User: What surface does this minibinder cover on its target, a response regulatory domain-containing protein from Mesotoga?

Target: MERSNSLLYACKYRGNRIAFEKAVLRFGLRIVYASSVEDLREAMSSEEFCLTIADISGFEREILDELKEYENSRKGGLLIVLPESYTKQEIGDSFSHVMTKPLKVPEVLRLIRYYSERNTRDGENFSMDDKS

Starting binder: SEEEKAEELLEGFADGKVKSSEDASKEDVKKVAKFLSSKKGALKLIKILGKKEGIKNKDAINKVAKELHGDSGFKTADDLLDFIAFAKYILLQQ

This is the structural model for those sequences.
Amino acid sequence: MERSNSLLYACKYRGNRIAFEKAVLRFGLRIVYASSVEDLREAMSSEEFCLTIADISGFEREILDELKEYENSRKGGLLIVLPESYTKQEIGDSFSHVMTKPLKVPEVLRLIRYYSERNTRDGENFSMDDKS
Amino acid sequence: SEEEKAEELLEGFADGKVKSSEDASKEDVKKVAKFLSSKKGALKLIKILGKKEGIKNKDAINKVAKELHGDSGFKTADDLLDFIAFAKYILLQQ
């Protein structure tokens, strides 16, 4: 589980990136951070991740279109974290996992465990109904 | 004083009185973020969280506060609430 799984965390705010790292340390995952649109674009195009967690606070709204394309072409999971000012209606039902702030940390950690534990293998198609 | 006001604001976030950006201005968040950038502010937060969870281990509280203090860059109450949620979880794992 350790170094064979990489997680992408997009978040503009250093305090939250540090806190996230400490909260998920026990999983032994390699974490790549993106603190800018440029970093996020580079990460999405250069490497595969078992899960991407994109906190879009402070990013321009257009990044959602790029994340939608990423999810459609990806082999791992994607969690979109929306600032309170967004509503799920504004982004529709186009993403598999959406969470509005403030974060529910136990739910985030459950997703990390789910995707890091061999559920991201290329030979398996996930449906949202397989993992109740 | 400004510090006393920042401590009061921090308590509101940590106690759950502030639940969203509607409950706190960006100016309030900035004051709390500045306070949290210091060791004193981070320690205050972790002590509040520890008290609520019945955790009195001084070494654990100091360790978590040391790991989390610093320039956070928060702009909204939502960002600060996420930070606090992670901090609480980290403390519970000690």
């Amino acid at each position: 589980m350790e170094r064979s799984n990489s997680l992408l965390y997009a978040c503009k705010y250093r305090g939250n990136r540090i806190a996230f790292e400490k909260a998920v340390l026990r999983f032994g995952l390699r974490i790549v951070y993106a603190s800018s649109v440029e970093d996020l674009r580079e990460a999405m195009s250069s490497e595969e991740f078992c899960l991407t967690i994109a906190d879009i606070s402070g990013f321009e709204r257009e990044i959602l279109d790029e994340l939608k394309e990423y999810e459609n072409s990806r082999k791992g999971g994607l969690l979109i974290v929306l600032p309170e000012s967004y509503t799920k209606q504004e982004i529709g039902d186009s993403f598999s996992h959406v969470m509005t702030k403030p974060l529910k940390v136990p739910e985030v950690l459950r997703l990390i465990r789910y995707y890091s534990e061999r559920n991201t293998r290329d030979g398996e198609n996930f449906s949202m109904d397989d993992k109740s | 004083s400004e510090e006393e006001k920042a401590e009061e604001l921090l308590e509101g976030f940590a106690d759950g009185k502030v639940k969203s950006s509607e409950d706190a201005s960006k100016e309030d968040v900035k004051k709390v973020a500045k306070f949290l950038s210091s060791k004193k502010g981070a320690l205050k937060l972790i002590k509040i969280l520890g008290k609520k969870e019945g955790i009195k281990n001084k070494d654990a509280i100091n360790k978590v506060a040391k790991e989390l203090h610093g320039d956070s860059g928060f702009k909204t109450a939502d960002d600060l609430l996420d930070f606090i949620a992670f901090a609480k979880y980290i403390l519970l794992q000690q």

Expert: It covers a largely nonpolar patch of the target formed by Gly15, Ala19, Phe20, Ala23, Leu103 and Val105, bordered by Tyr13, Arg14, Asn16, Lys22, Arg26, Glu84 and Lys101. The binder's fifth helix and the preceding loop make most of the contacts. Every structure and effect here is computed, and none is measured. Each mutant is compared with the parent, the best design so far.

User: Binder Phe83, in helix 5, rests on target Gly15 and Ala19. Does Phe83→Ala compromise binding?

Expert: Yes, severely, by prediction, and no reliable complex emerges. Those small target residues probably leave a space that a methyl group cannot fill.

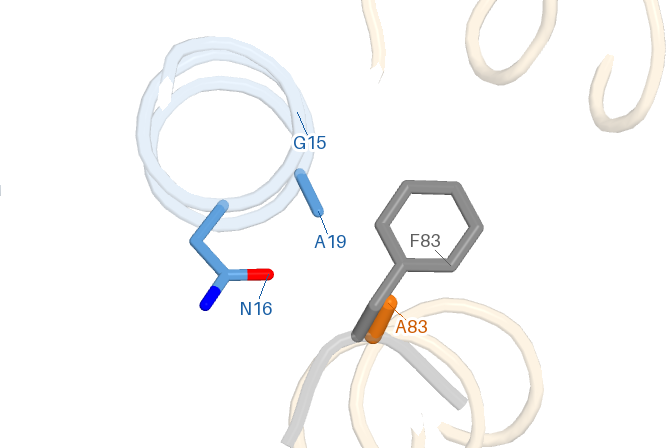
Phe83→Ala overlaid on the parent's pose near Gly15 and Ala19, with the old side chain gray, the new one orange and target residues blue. These views use one predicted model apiece and draw its polar contacts as dashes; only those that persist from model to model count as bonds in the text.

User: Tyr89, on the same helix, touches target Ala23, Val105 and Leu109 and hydrogen-bonds to Arg26. How would you rate Tyr89→Arg for affinity?

Expert: Strongly negative, most likely. The binder's placement becomes uncertain, plausibly because a positive charge replaces the ring on nonpolar surface beside target Arg26.

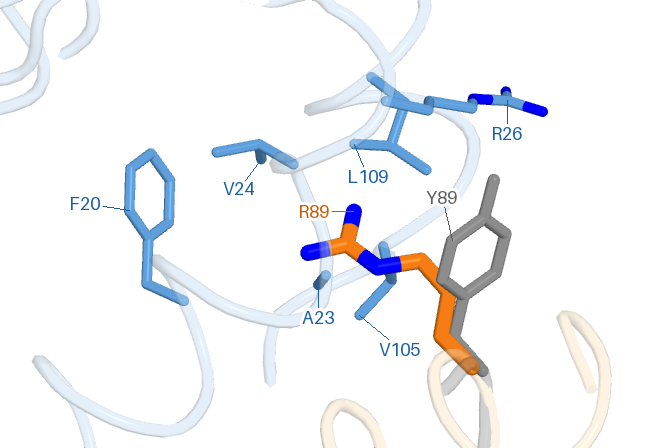
Tyr89→Arg overlaid on the parent's pose, with Ala23, Arg26, Val105 and Leu109.

User: Asp78, also in helix 5, touches target Lys101 and Glu84, bonding to Glu84's backbone while near its negative charge. Would Asp78→Gln mature affinity?

Expert: Yes, predicted affinity improves, and this mutant becomes the parent. Gln78 hydrogen-bonds to the backbones of both target residues. Its extra length may let it sit better between them.

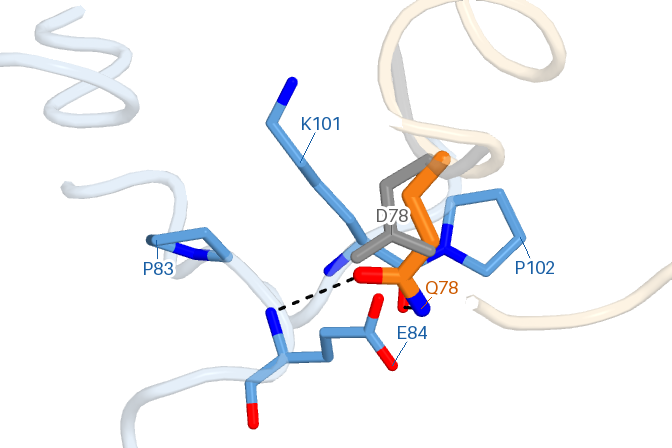
Asp78→Gln with Glu84 and Lys101.

User: Ser20, in a binder loop, now just grazes target Glu84. Does Ser20→Met weaken binding?

Expert: Yes, a large loss is predicted. Methionine reaches target Lys101 and Pro102, but binder Ser21 loses its bonds to Glu84, and Gln78 its bond to Lys101. The added bulk seems to displace those neighbors.

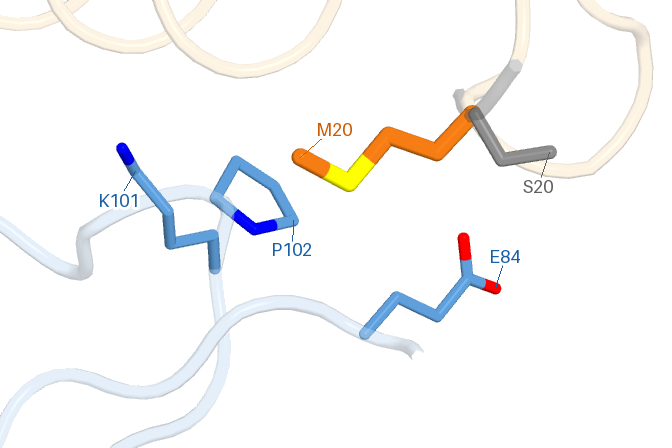
Ser20→Met with Glu84, Lys101 and Pro102.

User: Leu81, in helix 5, only brushes target Pro102. Is Leu81→Glu positive, negative or null?

Expert: Very negative, in the prediction. Glutamate also just brushes Pro102, and binder Gln78 loses its Lys101 bond. That hardly explains so large a drop; the leucine may support the binder's own fold.

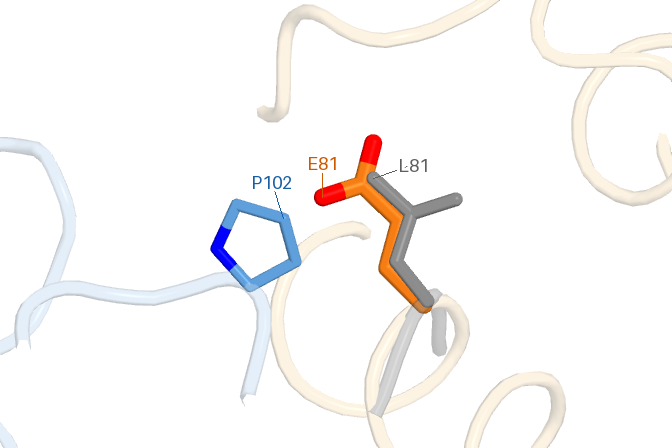
Leu81→Glu beside Pro102.

User: Phe86, in helix 5, sits against target Ala19, Phe20, Leu103 and Val105. Is Phe86→Arg an affinity-maturing swap?

Expert: No, predicted affinity erodes badly, with no dependable binding arrangement. Burying a charge among these nonpolar residues is probably too costly.

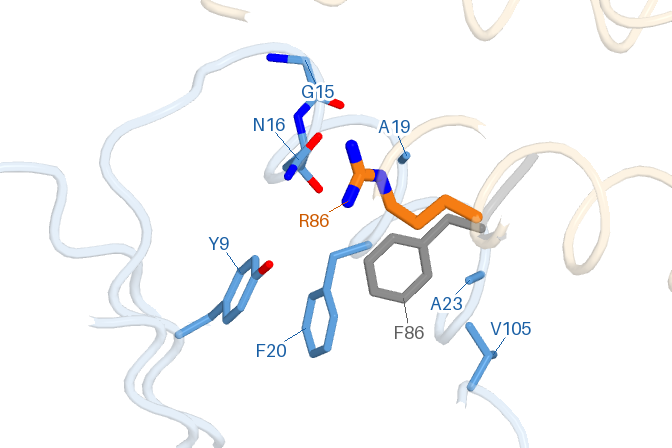
Phe86→Arg overlaid on the parent's pose, with Ala19, Phe20 and Val105.

User: Back at Phe83, over target Gly15 and Ala19, does Phe83→Ser compromise binding?

Expert: Yes, heavily, according to the prediction, and again the docking is uncertain. Like alanine, serine is presumably too small to cover this surface.

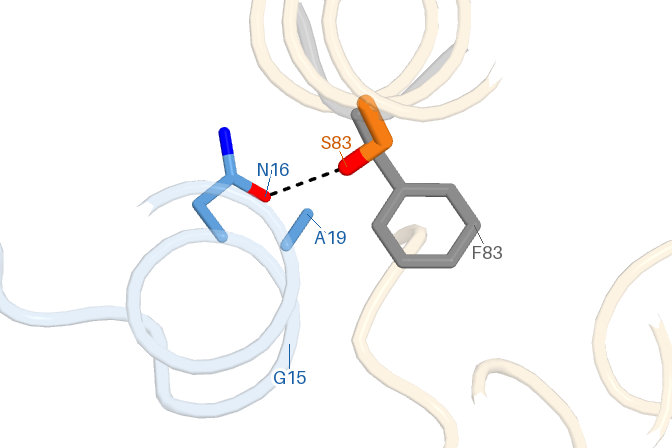
Phe83→Ser with Gly15, Asn16 and Ala19.

User: Glu67, in helix 4, lies against target Lys22. How does Glu67→Asn rate?

Expert: Sharply negative, most likely, leaving no trustworthy complex. Asparagine is shorter, uncharged and less suited to helices, any of which could matter, though one contact explains little.

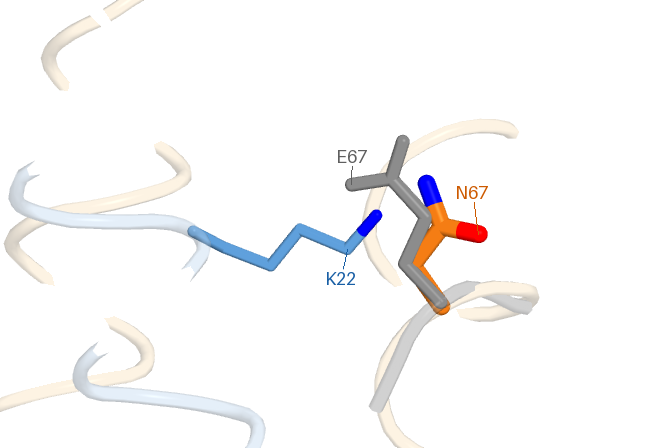
Glu67→Asn overlaid on the parent's pose beside Lys22.

User: Ser72, in the loop before helix 5, lightly touches target Tyr13, Arg14 and Gly15. Would Ser72→Asn count as maturation?

Expert: Yes, modelled affinity rises, so the swap joins Gln78 in the parent. Asn72 forms backbone-to-backbone hydrogen bonds with Arg14 and Gly15, and binder Phe83 gains a backbone bond to target Asn16. Asparagine may favor a loop shape that aligns the two chains.

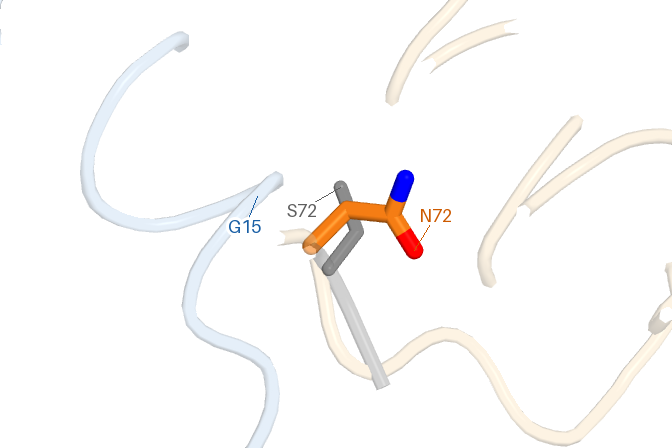
Ser72→Asn beside Gly15.

User: Loop residue Ser21 bonds to target Glu84 through both backbone and side chain. Does Ser21→Tyr hurt binding?

Expert: Yes, the expected loss is large. Tyrosine keeps the backbone bond and leans on Glu84, but the side-chain bond disappears, as do both of binder Gln78's bonds and Asn72's bond to target Arg14. The ring probably crowds a spot suited to a small hydroxyl.

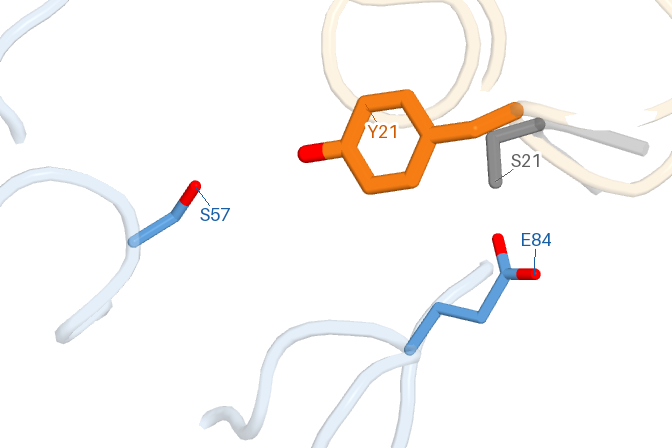
Ser21→Tyr with Ser57 and Glu84.

User: Gln78 bonds to the backbones of target Glu84 and Lys101. What is your rating for Gln78→Glu?

Expert: Null, most likely, so Gln78 stays. Glutamate touches both residues but loses the bonds and puts a like charge near Glu84. Since it still matches glutamine, length may matter more here than charge.

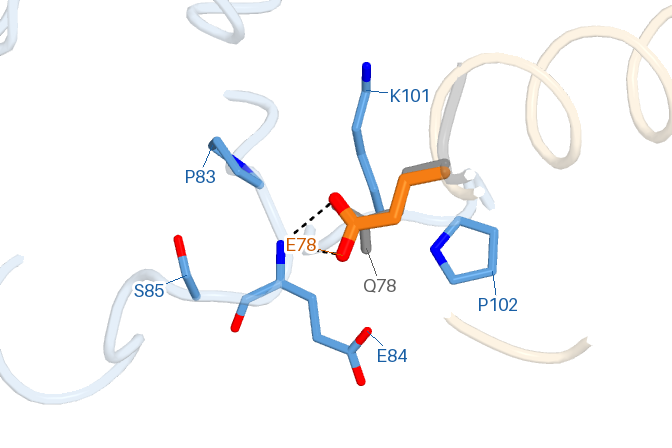
Gln78→Glu with Glu84 and Lys101.

User: Asn72 pairs its backbone with target Arg14 and Gly15. Does Asn72→His mature affinity?

Expert: No, computed affinity falls steeply. Histidine merely rests on Gly15, and the backbone pairing goes, along with the hydrogen bonds from binder Gln78 and Phe83. This loop may need a compact side chain.

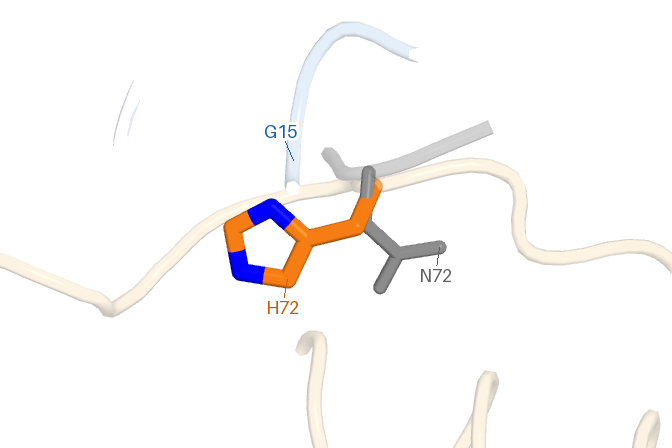
Asn72→His beside Gly15.

User: With Gln78 still bridging target Glu84 and Lys101, does Gln78→Phe compromise binding?

Expert: Yes, greatly, by prediction. The ring touches both, plus Pro102, but cannot make glutamine's hydrogen bonds, and binder Asp82 packs less against Lys101. This charged edge appears to prefer a flexible polar residue.

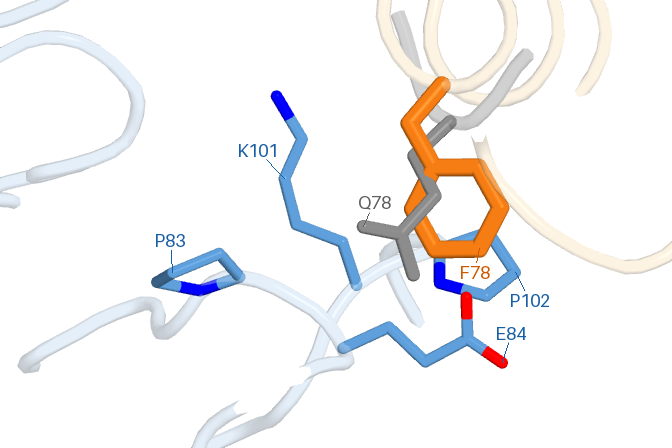
Gln78→Phe with Glu84, Lys101 and Pro102.

User: Asp79, in helix 5, touches target Tyr13, bonds through its backbone to Asn16 and forms a salt bridge with Lys101. Which way does Asp79→Val move affinity?

Expert: Far downward, most likely. Valine keeps the first two contacts but cannot pair with Lys101, probably the main cost. Binder Ser21, Glu67 and Asn72 also lose contacts.

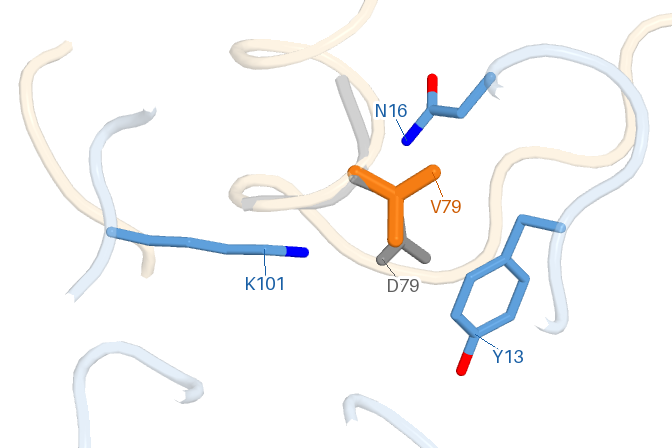
Asp79→Val with Tyr13, Asn16 and Lys101.

User: Loop residue Lys75 lies on target Tyr13. Would Lys75→Trp be affinity-maturing?

Expert: No, predicted affinity stays about flat, and Lys75 remains. Tryptophan keeps the Tyr13 contact and bonds to target Asn16, while binder Asp79 gains a bond to target Ser57. Binder Asn72, Phe74 and Asp82 each give up a contact, so the changes may cancel.

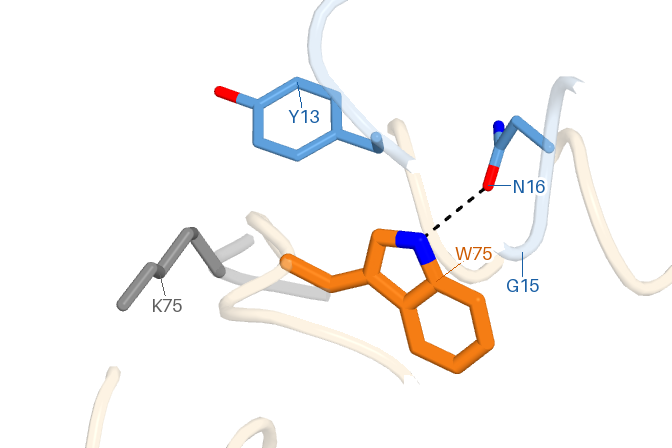
Lys75→Trp with Tyr13, Gly15 and Asn16.

User: Returning to Ser21 and its bonds to target Glu84, does Ser21→His impair binding?

Expert: Yes, a major loss is expected. Only the backbone bond survives, and binder Asn72 and Phe83 lose bonds to target Arg14 and Asn16. Like tyrosine, histidine seems unable to replace the small hydroxyl.

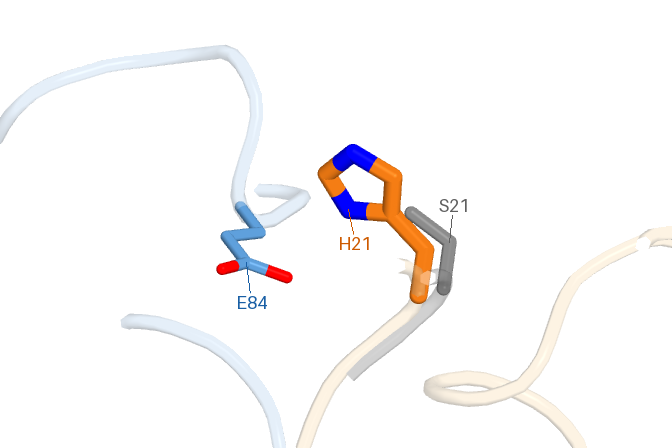
Ser21→His beside Glu84.

User: Phe83 covers target Gly15 and Ala19 and now bonds through its backbone to Asn16. How do you rate Phe83→Arg?

Expert: Negative, most likely, though less so than alanine or serine. Arginine keeps Gly15 and Asn16 but leaves Ala19. Binder Phe74 and Asp79 gain contacts, while Asp71 and Asn72 lose their backbone bonds to the target. Its long chain may partly stand in for the ring.

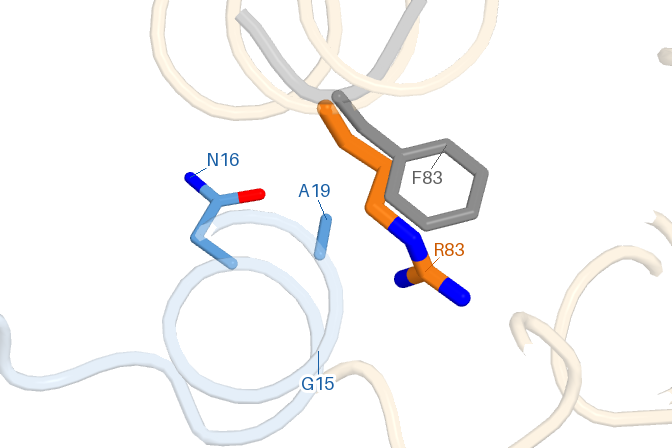
Phe83→Arg with Gly15, Asn16 and Ala19.

User: Phe86 still contacts target Ala19, Phe20, Leu103 and Val105. Would Phe86→Leu mature affinity?

Expert: Yes, predicted affinity improves, making this mutant the parent. Leucine touches the same residues, so the contacts alone do not explain the gain. It may fit more comfortably while keeping the site nonpolar, unlike arginine.

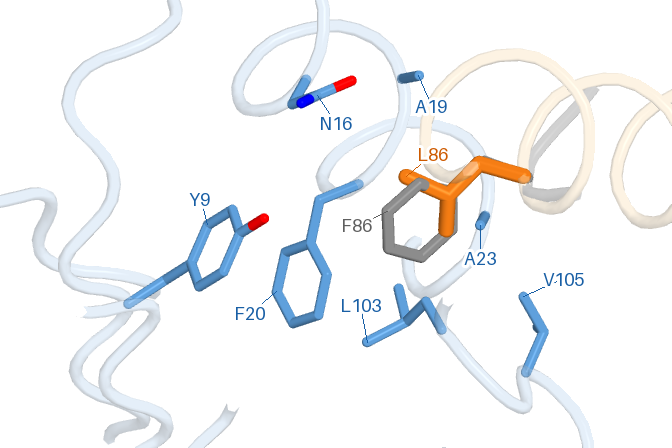
Phe86→Leu with Ala19, Phe20, Leu103 and Val105.

User: Asp79 retains its contacts with target Tyr13, Asn16 and Lys101. Does Asp79→Phe compromise binding?

Expert: Yes, drastically, in the prediction, and no convincing complex forms. As with valine, the charge that pairs with Lys101 is gone, and the ring may add crowding.

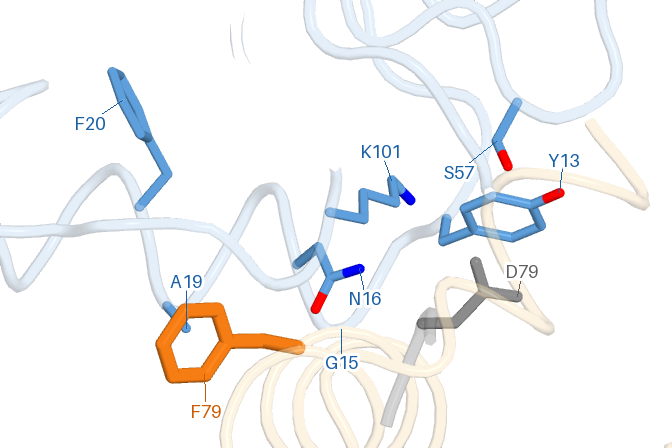
Asp79→Phe overlaid on the parent's pose, with Tyr13, Asn16 and Lys101.

User: Which design is best overall?

Expert: The one carrying Ser72→Asn + Asp78→Gln + Phe86→Leu. It is predicted to bind far better than the starting design, and its interface is modelled with confidence.

Final binder: SEEEKAEELLEGFADGKVKSSEDASKEDVKKVAKFLSSKKGALKLIKILGKKEGIKNKDAINKVAKELHGDNGFKTAQDLLDFIALAKYILLQQ

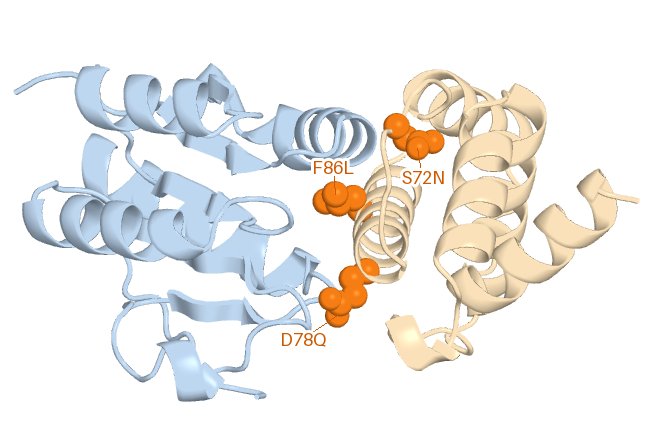
The final complex, with the target pale blue, the binder pale orange and the changed side chains as orange spheres.

User: What does this target want from a binder?

Expert: The predictions favor nonpolar coverage of its central patch: a large ring at binder position 83 over Gly15 and Ala19, leucine at 86 against Phe20, Leu103 and Val105, and tyrosine at 89 over Ala23 and Leu109. Binder Leu68, Ile90 and Asp82 also contact the target, but no mutant tests them.

Around the edge, they favor well-fitted polar residues on the binder: Ser21 for target Glu84, Asp79 for target Lys101, glutamine or glutamate at 78 between those two, and Asn72 for backbone pairing with target Arg14 and Gly15. Position 75 accepts lysine or tryptophan, while Glu67 and Leu81 are best kept despite their modest contacts.

They disfavor arginine at binder positions 83, 86 and 89, small residues at 83, nonpolar replacements at 79, and bulky side chains at 20, 21, 72 and 78, where added contact tends to come at the expense of hydrogen bonds.